# An antibody Fv against a bacterial cupin domain

The target was an (S)-ureidoglycine aminohydrolase cupin domain-containing protein from Pseudomonadota. Its site centred on an exposed loop, with neighbouring strands supplying charged and nonpolar side chains.

Target sequence: MSIANIMVYGQKLPAVEESRPDATKIIAGDPLQRTWNYYESSDGKLYSGIWEAEPGTWRINYDEAEYCIILEGQSRLTDEHGAVLELRPGSAIFIPPGFKGTWEVVTRTRKHYVIYL

Starting heavy and light variable domains: VH: QVQLQQSGAELMKPGASVKISCKATGYDITDDRTEWVKQRPGHGLEWIGEIFPDDGFTNYNEKFKGKATFTADTSSNTAYMQLSSLTSEDSAVYYCARFAIKDSRAIDYWGQGTSVTVSS VL: DIKMTQSPSSMYASLGERVTITCKASQDISGFVSWFQQKPGKSPKTLIYRASNLFDGVPSRFSGSGSGQDYSLTISSLEYEDMGIYYCLQGFRLPMTFGSGTKLEIK

Backbone model:
């Protein structure tokens, strides 16, 4: 194992995957998502890469755990009780399994993520 | 032929509550969102909020939180809005409307409106 | 909240005239604008959705255009039955917000 095996996010981009949240979960906007997934563990449980989304709001229900850091743009998380967490460049968060609420992309948002299933 | 039929006009006293019904025909309300809109002379149209009747998920305009409550009865294909603690500011015409999730992704059909008058 | 600035607030026009009503959003709404017509004593009726799509049963003299923050509704040749109040609505971000309306009268 060498330095050549270390992934530097933003370099040697993997293939981009474009998607949208399920139409029944979209509340507002047209949140086109782009994902550059750098790493998948051999057991398929750990994922890490870059995610970007266009403005929109959709319902989320996390069965997985996620660490992410916001690099660009502004987003908001809102829970089932209406409490809001603002996300800006430099915001580093851990979203535990079982979180339900909404993700609002206010301006095009880019994050680095680590997801454990 | 999509149609939204609302309950009739209401004359209410201050402090009371009223429940407005919106019966849908020509589509299943679990497939689409139901929007609620207030119209008062001099105030134009105001979006009150919406309900996803399949699981009861709701969004409220912050201005109407605590005032309006949305429910739905999928067995009767009917959405409801309750207005609580009525004041003269709540005198208006209230509309329900369909937001077509898989078609236009916009409001397309409107109910006929329900007039609520709050007397002092 | 996204503010929708609708103009004019009222206007008079002649039969057969081309009429244009505008809405300016306080931010980019990516074409998530609808247009409604309301005749006296009636509920609103949808004319246009997502900026430029003509709703079923609406006469082809109605059209919508625009992008970004700037949108318009056009009636290519005004007819008597087009008299009423016109509203725009943005659905790009909650809360959904309406323009203040344009009253269209035939002179």

Numbering runs sequentially along each chain. All structures and changes in binding described here were computed, and none was measured.

Initially, heavy R33 hydrogen-bonded to the backbone of target I26 and I27, while heavy F57 and light L94 lay against I27. Light F32 and F92 covered target G29. Salt bridges joined heavy D55 to target R59, heavy R105 to target D30, and light R93 to target E104. Each mutant was compared with the parent sequence, the best design up to that point.

## Heavy F52W

It seemed from the prediction that heavy F52W raised affinity. In CDR-H2, phenylalanine had only grazed target T24, I26, I27 and R59, whereas tryptophan packed against I27 and R59. Its larger ring probably reached surface that phenylalanine left uncovered. Although light R93 lost its hydrogen bond to the target V106 backbone and approached the like-charged target R76, this mutant became the parent sequence.

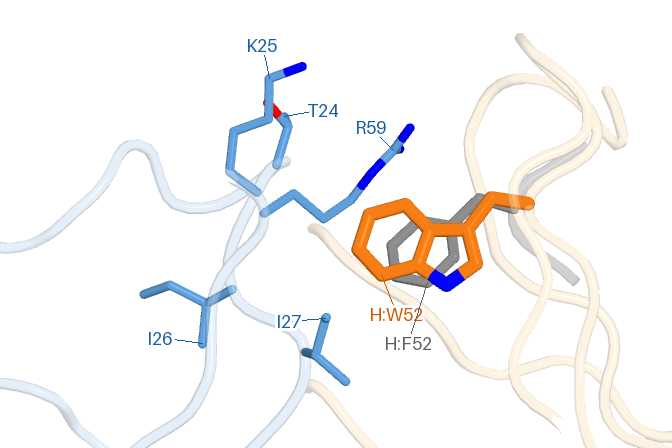
Heavy F52W near target T24, K25, I26, I27 and R59, with the old side chain gray, the new one orange and target residues blue. These views use one predicted model apiece and draw its polar contacts as dashes; some don't hold up in repeat predictions, and the text doesn't count them.

## Light F32V

Weaker binding was computed for light F32V. The CDR-L1 phenylalanine had rested on target G29 and D30, but valine, apparently too short in this setting, made no lasting contact. Light L94 gained packing on target A28, yet the swap was not kept.

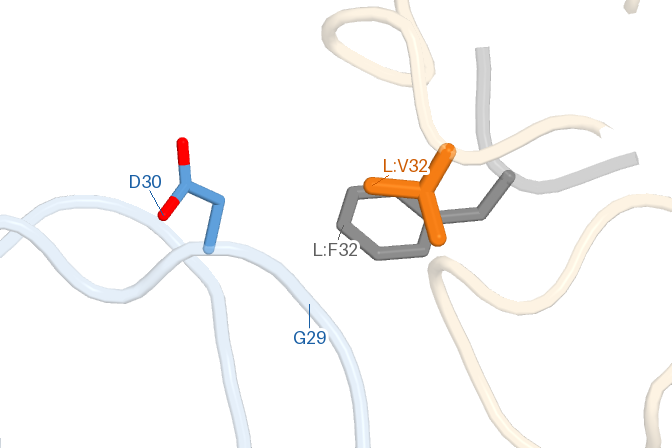
Light F32V beside target G29 and D30.

## Heavy F57L with light F92L and R93K

The mutant combining heavy F57L with light F92L and R93K was predicted to bind far more loosely than the parent sequence. No reliable pose emerged. Heavy F57 had covered target I27, R59 and T102, light F92 had covered target G29 and P55, and light R93 had paired with target E104. Losing both flat rings may have been costly, but the swaps could not be judged separately, and all were dropped.

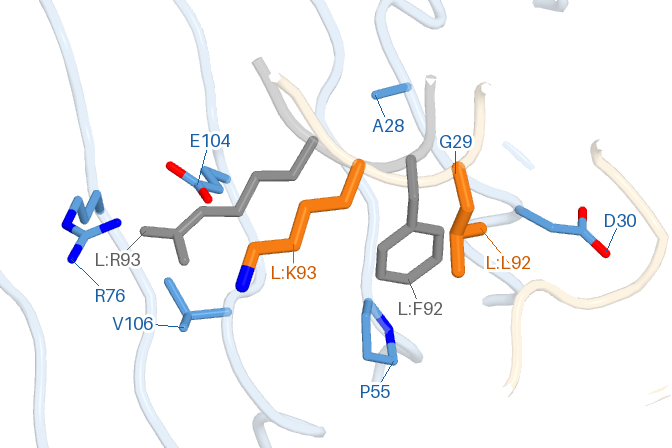
Light F92L and R93K near target G29, P55, E104 and V106.

## Heavy N59R with light F92L and R93Y

Heavy N59R with light F92L and R93Y appeared to lower predicted affinity sharply. The Fv could not be placed with confidence, and the parent sequence stood. Arginine put a long, charged side chain where asparagine had brushed target I27, leucine removed the ring over target G29 and P55, and tyrosine gave up the charge facing target E104. Any of these might have contributed.

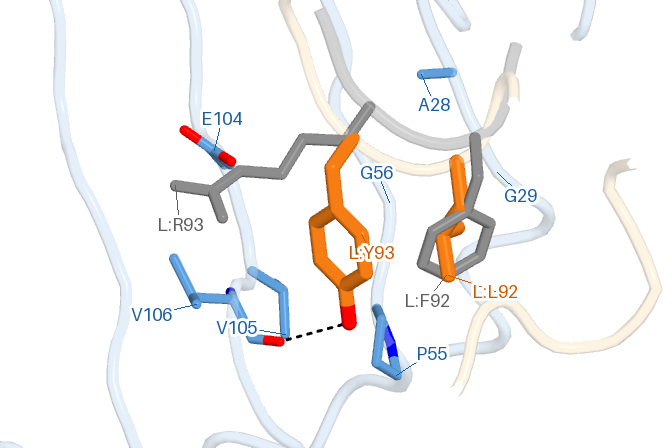
Light F92L and R93Y near target G29, P55, E104 and V106.

## Heavy N59Q with light G91N

For heavy N59Q with light G91N, the calculation gave tighter binding. Glutamine, longer by a methylene group, packed on target I27, which asparagine had scarcely reached. In CDR-L3, light N91 remained as marginal to target A28 and G29 as glycine had been. The contacts pointed toward the heavy swap, but neither was tested alone. Both entered the parent sequence.

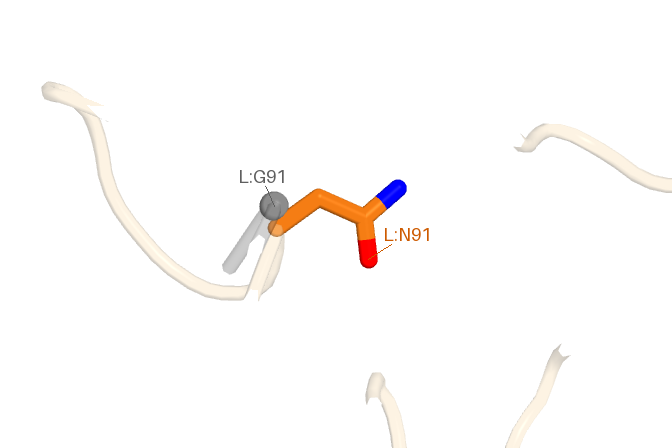
Light G91N, with no target residue close enough to be drawn.

## Light F32V in the updated parent sequence

Light F32V was now expected to bind much more weakly than the parent sequence. Valine reached target G29 but lost the ring's contact with D30. Elsewhere, heavy I101 packed on target T24 and light N91 formed a backbone hydrogen bond with target G29. These mixed changes did not explain the size of the loss, and the swap was set aside.

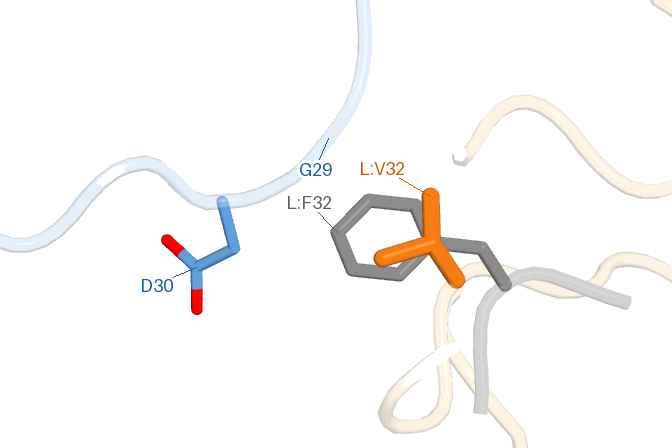
Light F32V next to target G29 and D30.

## Heavy W52F, P53A and F57Y

Modelled affinity seemed to fall with heavy W52F, P53A and F57Y. Tryptophan had by then spanned target T24, K25, I27 and R59, and phenylalanine again only skimmed the surface. Tyrosine kept target I27 and R59 but lost T102, while heavy position 53 made no steady contact in either form. The result was consistent with a preference for heavy W52, though it did not isolate it. None of the swaps was retained.

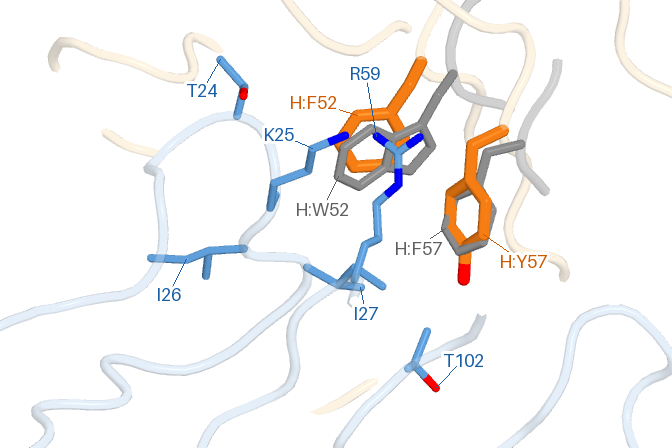
Heavy W52F and F57Y near target T24, K25, I27, R59 and T102.

## Heavy F57W and Q59I with light F32T

Much weaker binding was computed for heavy F57W and Q59I with light F32T. Heavy W57 left target I27 and lay against R59, E80, G101 and T102, suggesting that the bigger ring did not fit the same seat. Heavy I59 still packed on target I27, but light T32 made only glancing contact with target G29 and none with D30. The parent sequence was unchanged.

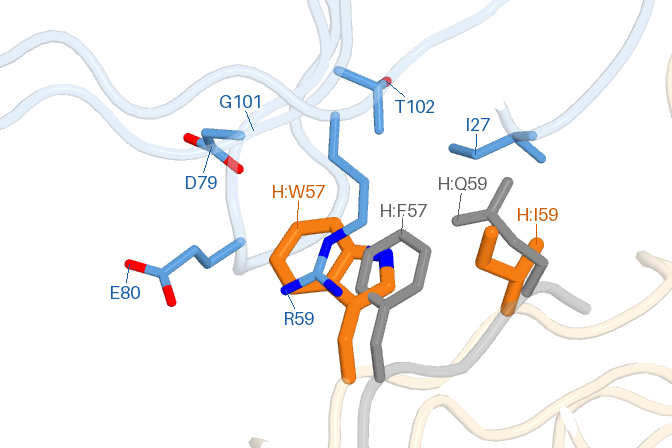
Heavy F57W and Q59I near target I27, R59, E80, G101 and T102.

## Light G31S and F92G

The light G31S and F92G mutant was likely, by prediction, to be a looser binder. Light position 31 had no stable target contact before or after. Light G92 lost both the packing on target G29 and P55 and the backbone hydrogen bond to G29. Light R93 also traded its salt bridge with target E104 for a bond to the target V106 backbone. CDR-L3 may have shifted in this combination, which was discarded.

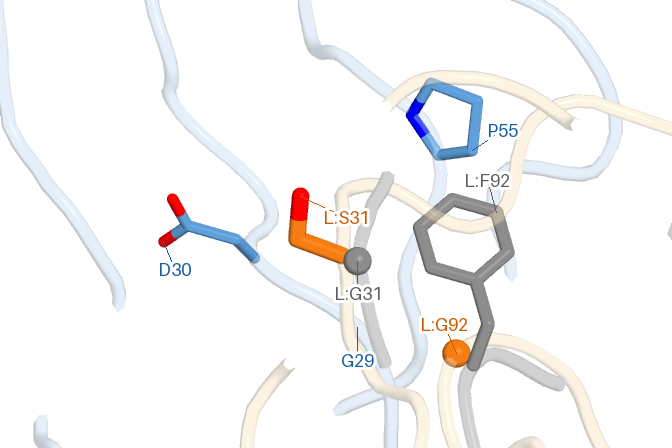
Light F92G and G31S near target G29, D30 and P55.

## Heavy R33W with light N91M and F92V

It seemed that heavy R33W with light N91M and F92V greatly reduced predicted affinity. With no dependable pose, the mutant was abandoned. Tryptophan could hardly have reproduced the hydrogen bonds from the CDR-H1 arginine to the target I26 and I27 backbone. However, both light swaps also altered residues facing target G29, so the cause remained uncertain.

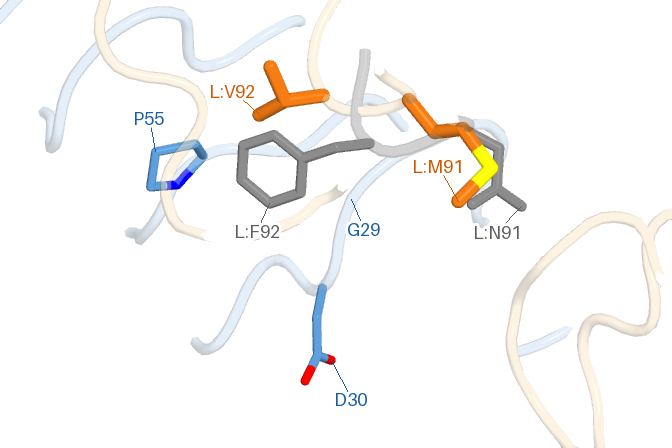
Light F92V and N91M near target G29, D30 and P55.

## Heavy Q59F

The calculation for heavy Q59F gave far weaker binding. Glutamine had packed on target I27, whereas phenylalanine alone was enough to leave the complex without a credible pose. A rigid ring was perhaps too bulky for a space that accepted a slender amide. Glutamine stayed.

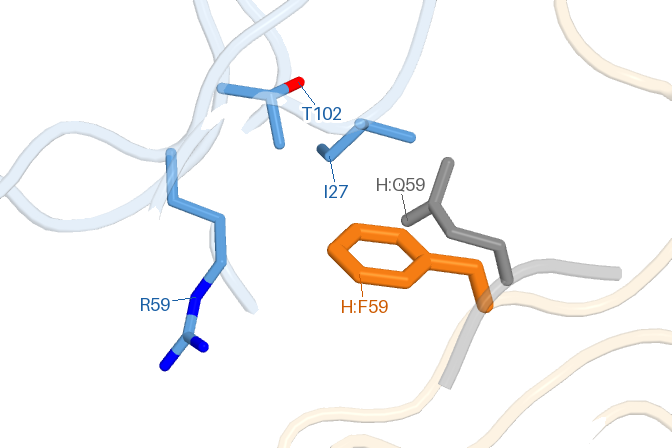
Heavy Q59F near target I27, R59 and T102.

## Heavy I101R

Heavy I101R was predicted to bind about as well as the parent sequence. In CDR-H3, isoleucine had barely met target A23 and T24. Arginine packed on T24 and hydrogen-bonded to its backbone, and heavy K102 also reached T24. However, the new charge sat near target R59, and heavy Q59 lost its packing on target I27. Gains and losses plausibly cancelled, and the swap was not adopted.

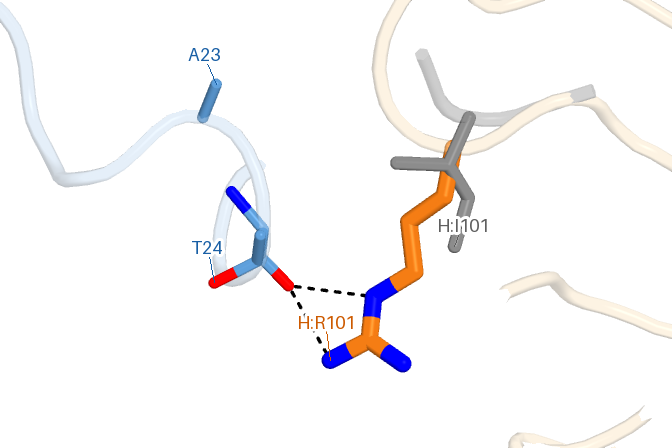
Heavy I101R beside target A23 and T24.

## Heavy D55N with light F32N

Heavy D55N with light F32N appeared to cause a large drop in modelled affinity. No trustworthy pose was found. The heavy swap removed the charge that paired with target R59, and the light swap replaced the ring over target G29 and D30 with a small amide. Either loss could have mattered, and neither swap was kept.

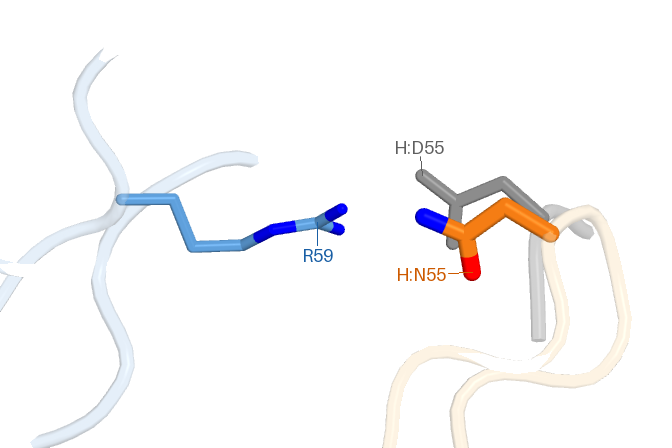
Heavy D55N near target R59, with the mutant laid onto the earlier design's pose.

## Heavy I101R with light F32V and F92G

Tighter binding was computed for heavy I101R with light F32V and F92G. Heavy R101 again gripped target T24, now near the like-charged target K25. Light V32 packed on target G29, and light G92 kept its backbone hydrogen bond to that residue. Light N91 gained packing on target A28 and a bond to the target I27 backbone, while light R93 lost its salt bridge but escaped target R76.

None of these swaps had helped in earlier mutants. Removing both rings together may have let the light chain settle closer to the target loop, although no swap could be credited individually. All three were carried forward.

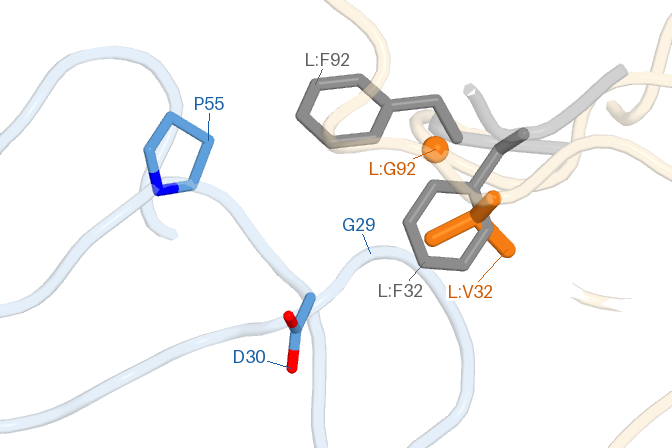
Light F92G and F32V near target G29, D30 and P55.

## What the target asked of a binder

That last mutant was the best overall, with a confidently modelled interface and far stronger predicted binding than the starting Fv. It carried heavy F52W, N59Q and I101R, and light F32V, G91N and F92G.

Final sequences: VH: QVQLQQSGAELMKPGASVKISCKATGYDITDDRTEWVKQRPGHGLEWIGEIWPDDGFTQYNEKFKGKATFTADTSSNTAYMQLSSLTSEDSAVYYCARFARKDSRAIDYWGQGTSVTVSS VL: DIKMTQSPSSMYASLGERVTITCKASQDISGVVSWFQQKPGKSPKTLIYRASNLFDGVPSRFSGSGSGQDYSLTISSLEYEDMGIYYCLQNGRLPMTFGSGTKLEIK

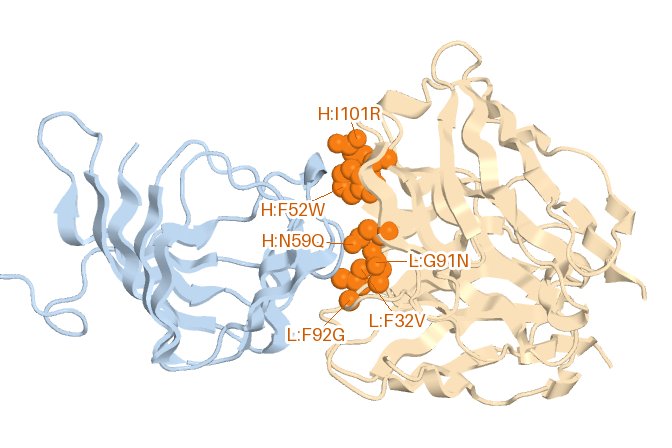
The final complex, with the target pale blue, the binder pale orange and side chains that differ from the start as orange spheres.

The predictions favored surrounding target I27 with heavy W52, F57 and Q59 and light L94. They also favored hydrogen bonds to the backbone of target I26 to G29, supplied by heavy R33 and light N91 and G92. The best design retained the acidic heavy D55 opposite target R59, while heavy R101 and K102 reached target T24.

The predictions argued against phenylalanine at heavy 59 and against shrinking light F32 alone. Replacements of heavy R33, D55 or F57 also fared poorly, though only combinations were tested. Small side chains at light 32 and 92 were favored only when introduced together, alongside heavy R101, in a design that kept its backbone hydrogen bonds to target G29.